Scientist: The target is an anti-sigma factor antagonist from Leptospiraceae, possibly a single domain of it, and the binder is a 69-residue helical miniprotein.

Target: MEIKTKKIGKHTLVHLNGRLDITHSDEVEAKLADDVQNGDGDIIINLELISYISSSGIRIFVGMVRELDKQGRKLKLCCITPPVKKVFDVVELLDLFEVFETEQEAVNSLSK

Starting binder: SRERELEEYFDSVLDTLLRYADEMNDEERSALVRLFKELIMNLDDLDEEEIERKSRRFDRLLDRVERRQ

Here is the predicted structure of the unmutated complex.
């Protein structure tokens, strides 16, 4: 799993490349743990290179959005691929997240 | 580990939903989706007996759906 992060002001943009199976979902959770606990900006996750998500991938995103909400911060997802979108649709969990078609739309939402 | 076993079970529930999504009636789909959400959203609050009860409920629903196929 390839995980790239960069800052946009206080906010964090995350690019994931690979499969969000049990092992790689734990890796993503560990990589972002400090920002989730101690950061002060929103987090954008770009999913354009993710073609598979397990229940563990769903669980880490649900955990992140709940924790960020407690802090008044947002989790934003963008570029969800068709197979991953089908998973979110079937489990009826997309309305928990701010979802954007493009990365630029997600970045534009950070202001204000 | 127990956490990994539970995650494998959650994947089994998810795979069942994906595989049979078009073959379930609305009541069956809603019950399985609710079960999946309860497991994902409340994992830290569920004890072993609650998880076992939910697993048996899932198994019964899956068995009904499969017998109709």
């Amino acid at each position: 799993m390839e995980i790239k992060t960069k800052k946009i002001g206080k906010h964090t943009l995350v690019h994931l490349n690979g499969r969000l199976d049990i092992t790689h979902s734990d890796e993503v959770e560990a990589k972002l743990a400090d920002d989730v606990q101690n950061g002060d900006g929103d987090i954008i996750i770009n999913l354009e290179l993710i073609s598979y998500i397990s229940s563990s991938g769903i669980r880490i995103f649900v955990g992140m959005v709940r924790e960020l909400d407690k802090q008044g911060r947002k989790l934003k997802l963008c570029c969800i691929t068709p197979p991953v979108k089908k998973v979110f649709d079937v489990v009826e969990l997309l309305d928990l997240f701010e979802v954007f078609e493009t990365e630029q739309e997600a970045v534009n939402s950070l202001s204000k | 580990s127990r956490e990994r076993e539970l995650e494998e079970y959650f994947d089994s529930v998810l795979d069942t939903l994906l595989r049979y999504a078009d073959e379930m009636n609305d009541e069956e789909r809603s019950a399985l989706v609710r079960l999946f959400k309860e497991l994902i959203m409340n994992l830290d609050d569920l004890d072993e007996e609650e998880i076992e009860r939910k697993s048996r409920r899932f198994d019964r629903l899956l068995d009904r759906v499969e017998r109709r196929q």

What is the site like?

Colleague: Mostly helical. The target offers a hydrophobic patch of Ile58, Val87, Val90, Val91 and Leu93, alongside Ser54, Ser55 and the charged Asp26, Arg59, Lys86 and Glu92. The binder's first two helices cover it. All structures and binding effects here are model predictions, and experiments might disagree.

Scientist: Call the best design so far the template. Does glutamate in place of the binder's Ala21, in helix 1, sacrifice binding strength?

Colleague: No, predicted strength is preserved. Alanine has no steady contact, while glutamate forms a salt bridge with target Lys86, perhaps too exposed to water to add much. The template stays.

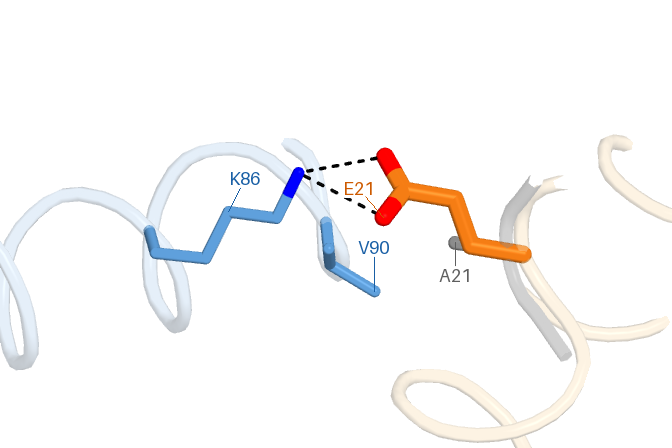
Glutamate in place of Ala21 near target Lys86 and Val90, with the old side chain gray, the new orange and target residues blue. Dashes in these pictures mark polar contacts in a single prediction; the description keeps to bonds found in a majority of the models.

Scientist: How would tryptophan in place of Ile40, in helix 2, change engagement?

Colleague: It weakens predicted engagement. Isoleucine rests against target Arg59. Tryptophan adds packing and a hydrogen bond at target Ser55, but binder Glu7 loses its bond to that serine, so the ring may crowd the site.

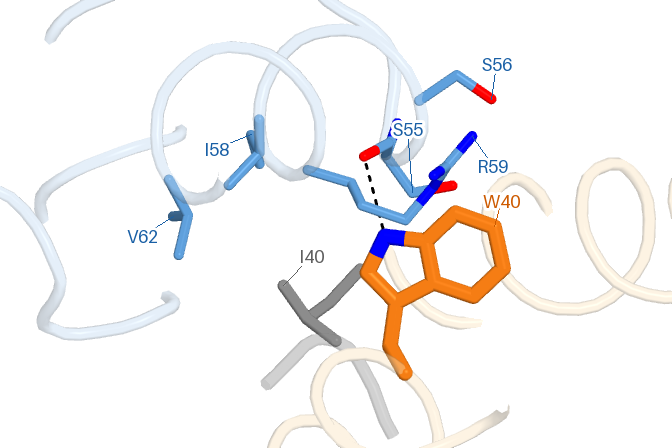
Tryptophan in place of Ile40, near target Ser55, Ile58 and Arg59.

Scientist: True or false: with tyrosine in place of Asp11 and glycine in place of Lys37, the design binds less tightly than the template.

Colleague: True, far less tightly by prediction, with no reliable docked arrangement. In the template, Asp11 hydrogen-bonds to target Ser55's side chain and backbone, while Lys37 bonds to target Glu92's backbone and touches Leu93. Tyrosine cannot mimic a compact carboxylate, and glycine can loosen a helix; either could be responsible.

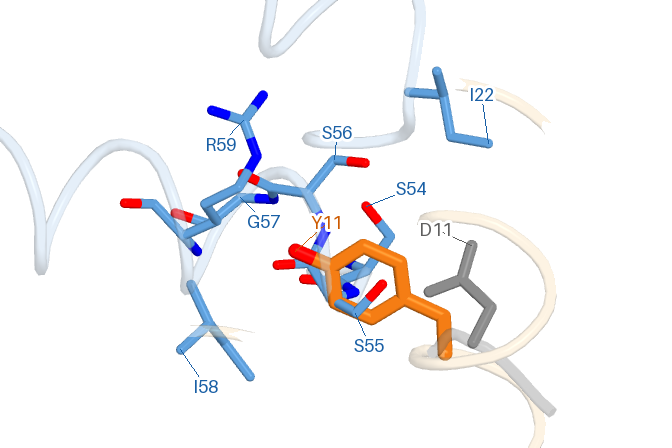
Tyrosine in place of Asp11, overlaid on the earlier design's pose, near target Ser54, Ser55 and Ser56.

Scientist: Could isoleucine in place of Val33 and valine in place of Ile40 weaken the interaction?

Colleague: Unlikely; it should stay similar, so the template stands. Position 33 keeps target Glu92 but loses Val91, and the shorter Val40 still reaches target Arg59.

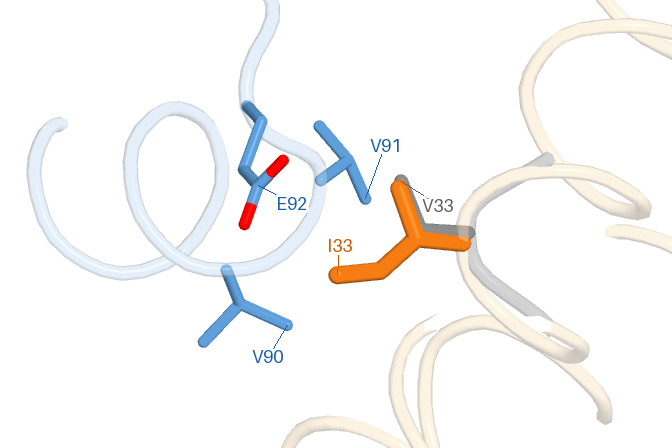
Isoleucine in place of Val33, near target Val90, Val91 and Glu92.

Scientist: With alanine in place of Val33 and methionine in place of Phe36, is binding less or more avid?

Colleague: Less avid, as modelled. Alanine retains valine's partners, but phenylalanine spans target Ser55, Ile58 and Val91, whereas methionine meets only Val91. Losing the broad ring plausibly matters, though the edits aren't separated.

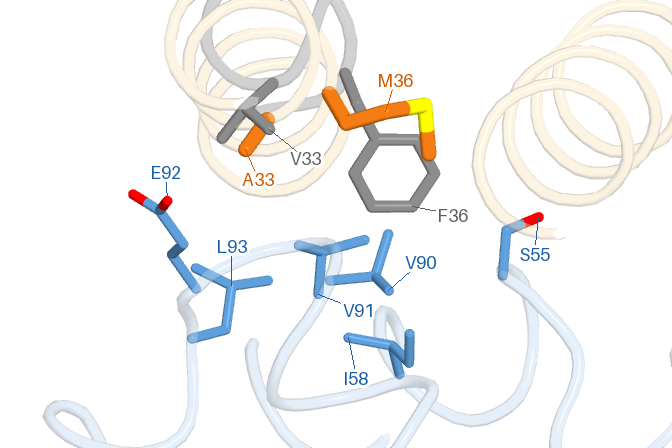
Alanine in place of Val33 and methionine in place of Phe36, near target Ser55, Ile58 and Val91.

Scientist: Do arginine in place of Glu3 and leucine in place of Lys37 make a better binder?

Colleague: Yes, a better predicted binder, and it becomes the template. Glu3 has no steady partner; arginine forms a salt bridge with target Asp26, despite the like-charged Arg59 nearby. Leucine gives up lysine's hydrogen bond and lightly brushes target Ile58, Val91 and Leu93, which suit a nonpolar side chain. Either edit could carry the gain.

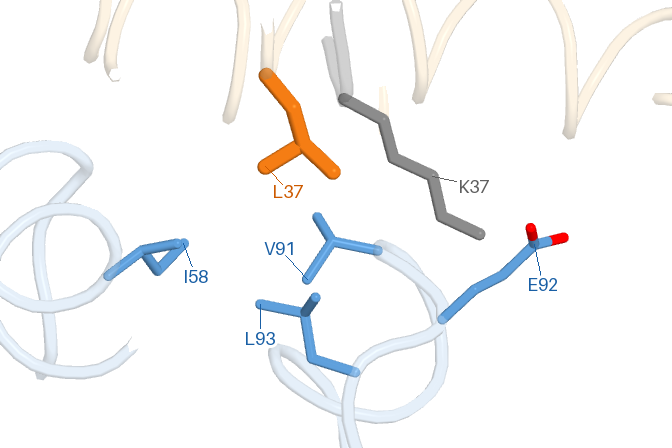
Leucine in place of Lys37, near target Ile58, Val91 and Leu93.

Scientist: Do isoleucine in place of Leu18 and valine in place of Ile40 sacrifice strength?

Colleague: No, computed strength holds, and the template is unchanged. Leucine sits against target Val87 and Val90, which isoleucine only grazes. Val40 trades target Ile58 for Ser55 and keeps Arg59.

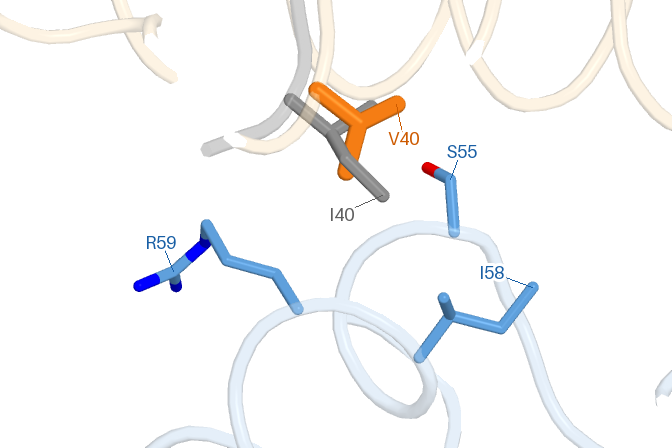
Valine in place of Ile40, near target Ser55, Ile58 and Arg59.

Scientist: How would isoleucine in place of Val33 and glutamate in place of the binder's Asp59 change engagement?

Colleague: They weaken it in the prediction. Ile33 adds target Glu92 to the existing Val91 contact, while binder position 59, in helix 3, has no steady partner either way. These contacts don't explain the loss.

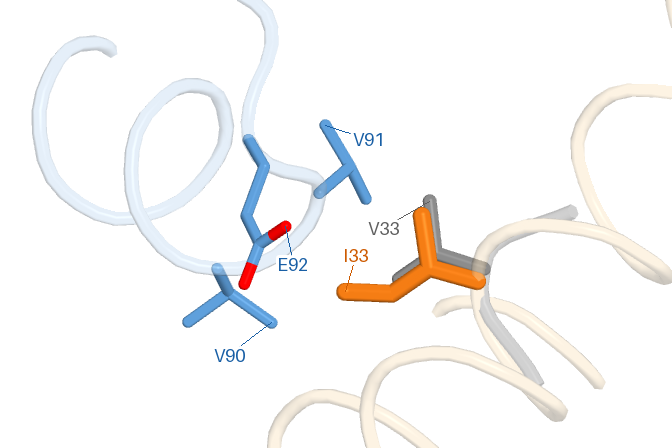
Isoleucine in place of Val33, near target Val90, Val91 and Glu92.

Scientist: True or false: isoleucine in place of Leu43, in a binder loop, loosens binding.

Colleague: False; predicted binding is tighter, making this the template. Leucine has no steady contact and isoleucine just skims target Arg59, too little to explain the gain. Branching near the backbone might settle the loop.

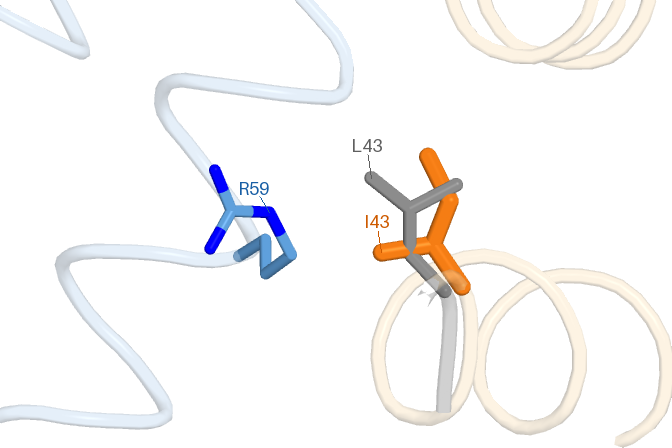
Isoleucine in place of Leu43, near target Arg59.

Scientist: Could lysine in place of Glu8 and isoleucine in place of Leu37 weaken the interaction?

Colleague: Unlikely; it should remain similar, leaving the template as it is. Position 8 loses a faint contact with target Ile22. Position 37 exchanges packing against target Leu93 for glancing contacts with Ile58, Arg66 and Leu93.

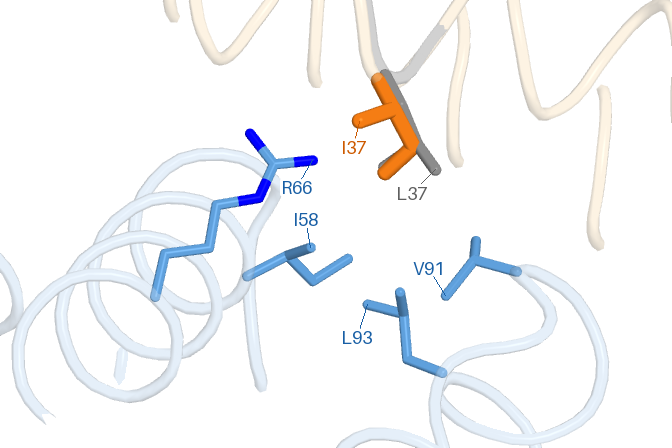
Isoleucine in place of Leu37, near target Ile58, Arg66 and Leu93.

Scientist: Is binding less or more avid with tyrosine in place of Leu14, in helix 1?

Colleague: Far less avid, by prediction. Leucine nestles against target Ser54 and Ile58. Tyrosine reaches further, to Ser55, Val87 and Val91, and hydrogen-bonds to Ile53's backbone. But binder Ser30 loses target Glu92 and binder Met41 loses target Arg59, suggesting the ring pries helix 2 away.

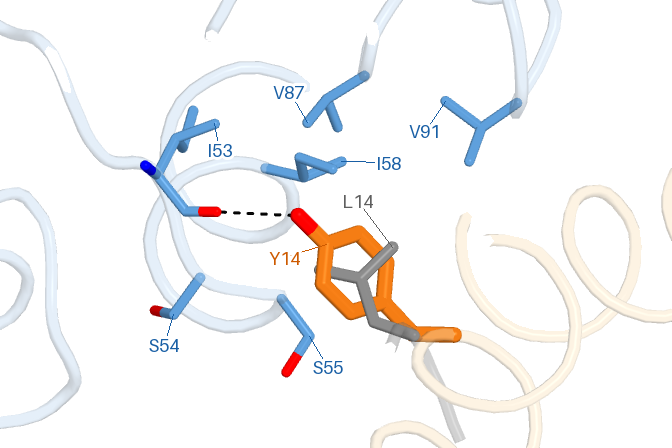
Tyrosine in place of Leu14, near target Ile53, Ser54, Ile58 and Val87.

Scientist: Does aspartate in place of Glu7 make a better binder?

Colleague: No, a poorer one in the model. Both touch target Ile22. Aspartate escapes glutamate's closeness to the negative target Asp26 and hydrogen-bonds to Ser56, so contacts don't explain it. Aspartate's weaker preference for helices might.

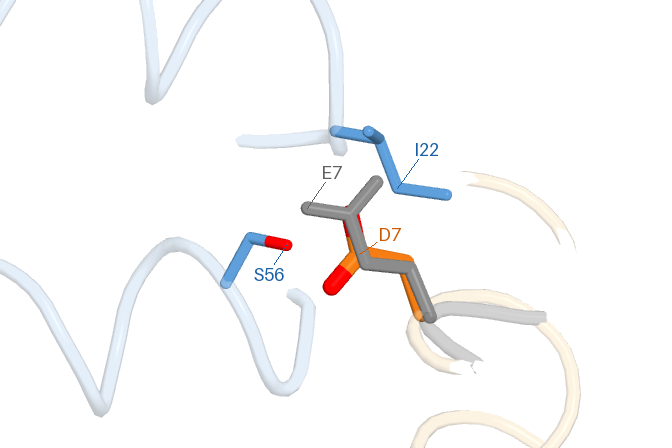
Aspartate in place of Glu7, near target Ile22 and Ser56.

Scientist: Do glutamine in place of Glu7 and valine in place of Ile40 sacrifice strength?

Colleague: No, predicted strength improves, and both edits enter the template. Glutamine keeps target Ile22 while removing the negative charge beside Asp26, and binder Arg4 now meets Ile22 too. Val40 again swaps target Ile58 for Ser55. Earlier pairs containing Val40 make little difference, which hints at glutamine without isolating it.

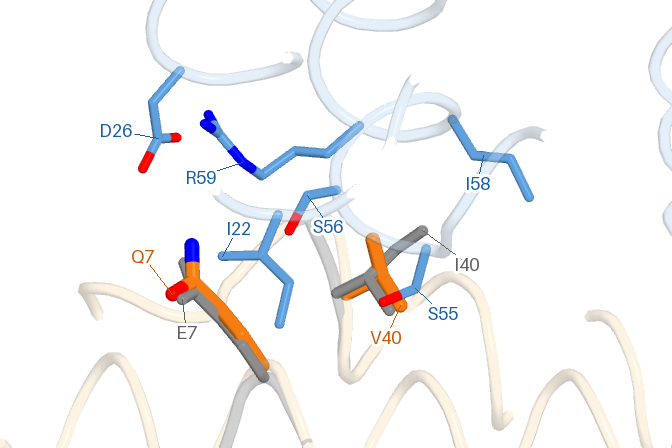
Glutamine in place of Glu7 and valine in place of Ile40, near target Ile22, Asp26, Ser55 and Arg59.

Scientist: How would valine in place of Leu18 and isoleucine in place of Val33 change engagement?

Colleague: Modelled engagement weakens. Val18 keeps target Val90 but swaps Val87 for Lys86. Ile33 adds target Glu92, whose hydrogen bond with binder Ser30 disappears. Thinner hydrophobic cover or that lost bond could account for it.

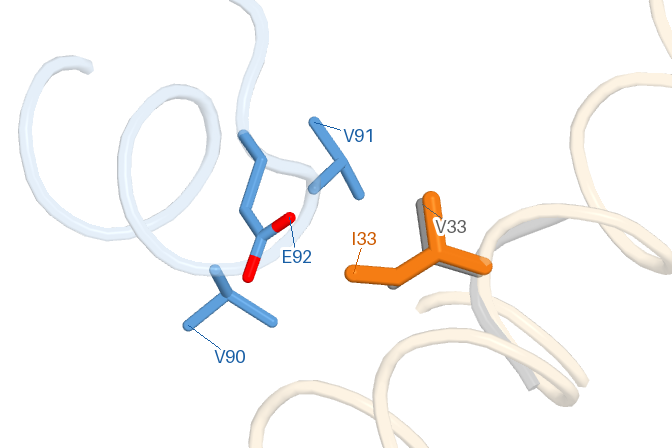
Isoleucine in place of Val33, near target Val90, Val91 and Glu92.

Scientist: True or false: tyrosine in place of Arg29 and phenylalanine in place of Val40 loosen binding.

Colleague: True, predicted binding is far weaker. Tyr29 abandons arginine's salt bridge with target Glu92 for packing and a backbone hydrogen bond at Val90. Phe40 adds target Ile58 and Leu93, while binder Leu14 loses Ser54 and Ile58. Crowding would echo the tryptophan design, though the missing salt bridge may also count.

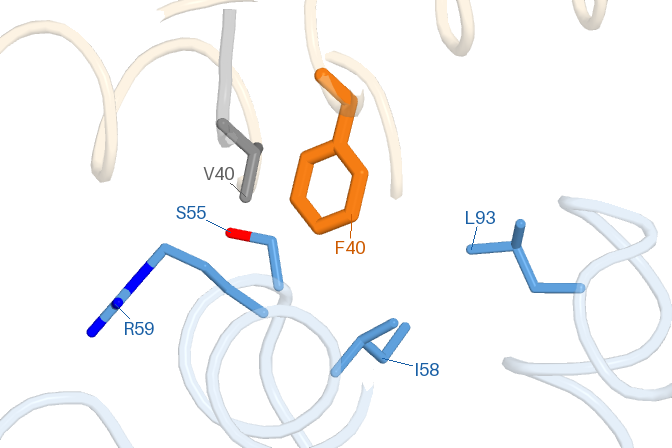
Phenylalanine in place of Val40, near target Ser55, Ile58, Arg59 and Leu93.

Scientist: Could threonine in place of Asn25 and leucine in place of Met41 weaken the interaction?

Colleague: Unlikely; similar binding is expected, and the template stays. Loop position 25 has no steady partner with either residue, and leucine covers target Arg59 and Val62 as methionine does.

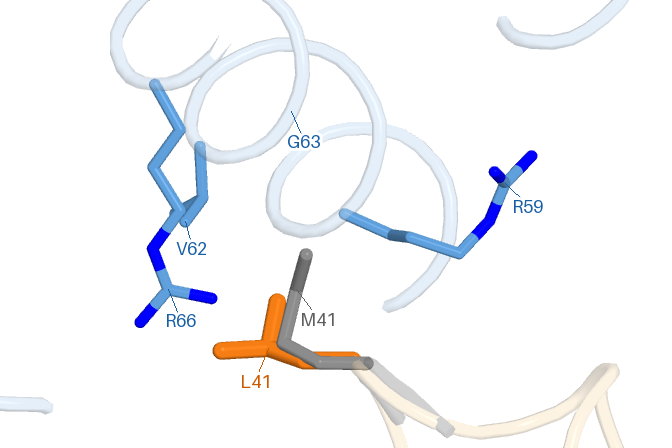
Leucine in place of Met41, near target Arg59 and Val62.

Scientist: With glutamate in place of Arg64 and alanine in place of Arg67, is binding less or more avid?

Colleague: About equally avid, as computed, so neither is kept. These helix 3 positions make no steady target contact before or after.

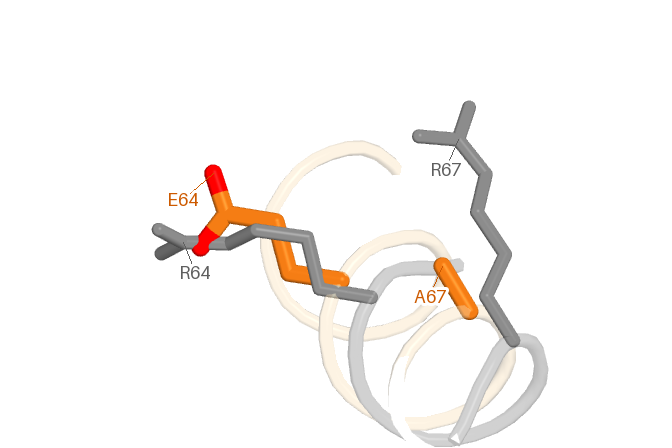
Glutamate in place of Arg64 and alanine in place of Arg67, with no target residue close enough to draw.

Scientist: Which design is best overall?

Colleague: The one carrying Arg3, Gln7, Leu37, Val40 and Ile43. It is predicted to bind far better than the start, with a confidently modelled interface.

Final binder: SRRRELQEYFDSVLDTLLRYADEMNDEERSALVRLFLELVMNIDDLDEEEIERKSRRFDRLLDRVERRQ

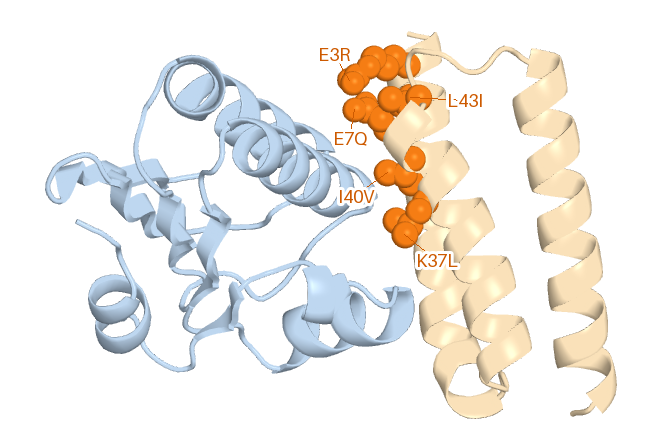
The final complex, with the target pale blue, the binder pale orange and changed side chains as orange spheres.

Scientist: What does this target want from a binder?

Colleague: The predictions favor a close-fitting hydrophobic core: binder Leu14, Leu18, Val33 and Phe36 over target Ile58, Val87, Val90 and Val91. Next to it, they favor valine or isoleucine at 40 and methionine or leucine at 41 against target Arg59, leucine or isoleucine at 37, and isoleucine at 43.

Around the core, the best design pairs binder Asp11 with target Ser55, binder Arg29 and Ser30 with target Glu92, and binder Asp22 with target Lys86. Neutral Gln7 appears to suit the spot beside target Ile22 and Asp26. Arg3's role is uncertain, since its salt bridge is absent from the final model.

The predictions disfavor aromatic rings at 14 or 40 and aspartate at 7. Paired edits also caution against replacing Asp11 or Phe36, or shortening Leu18. Extra contacts are a poor guide when a bulky side chain displaces its neighbors.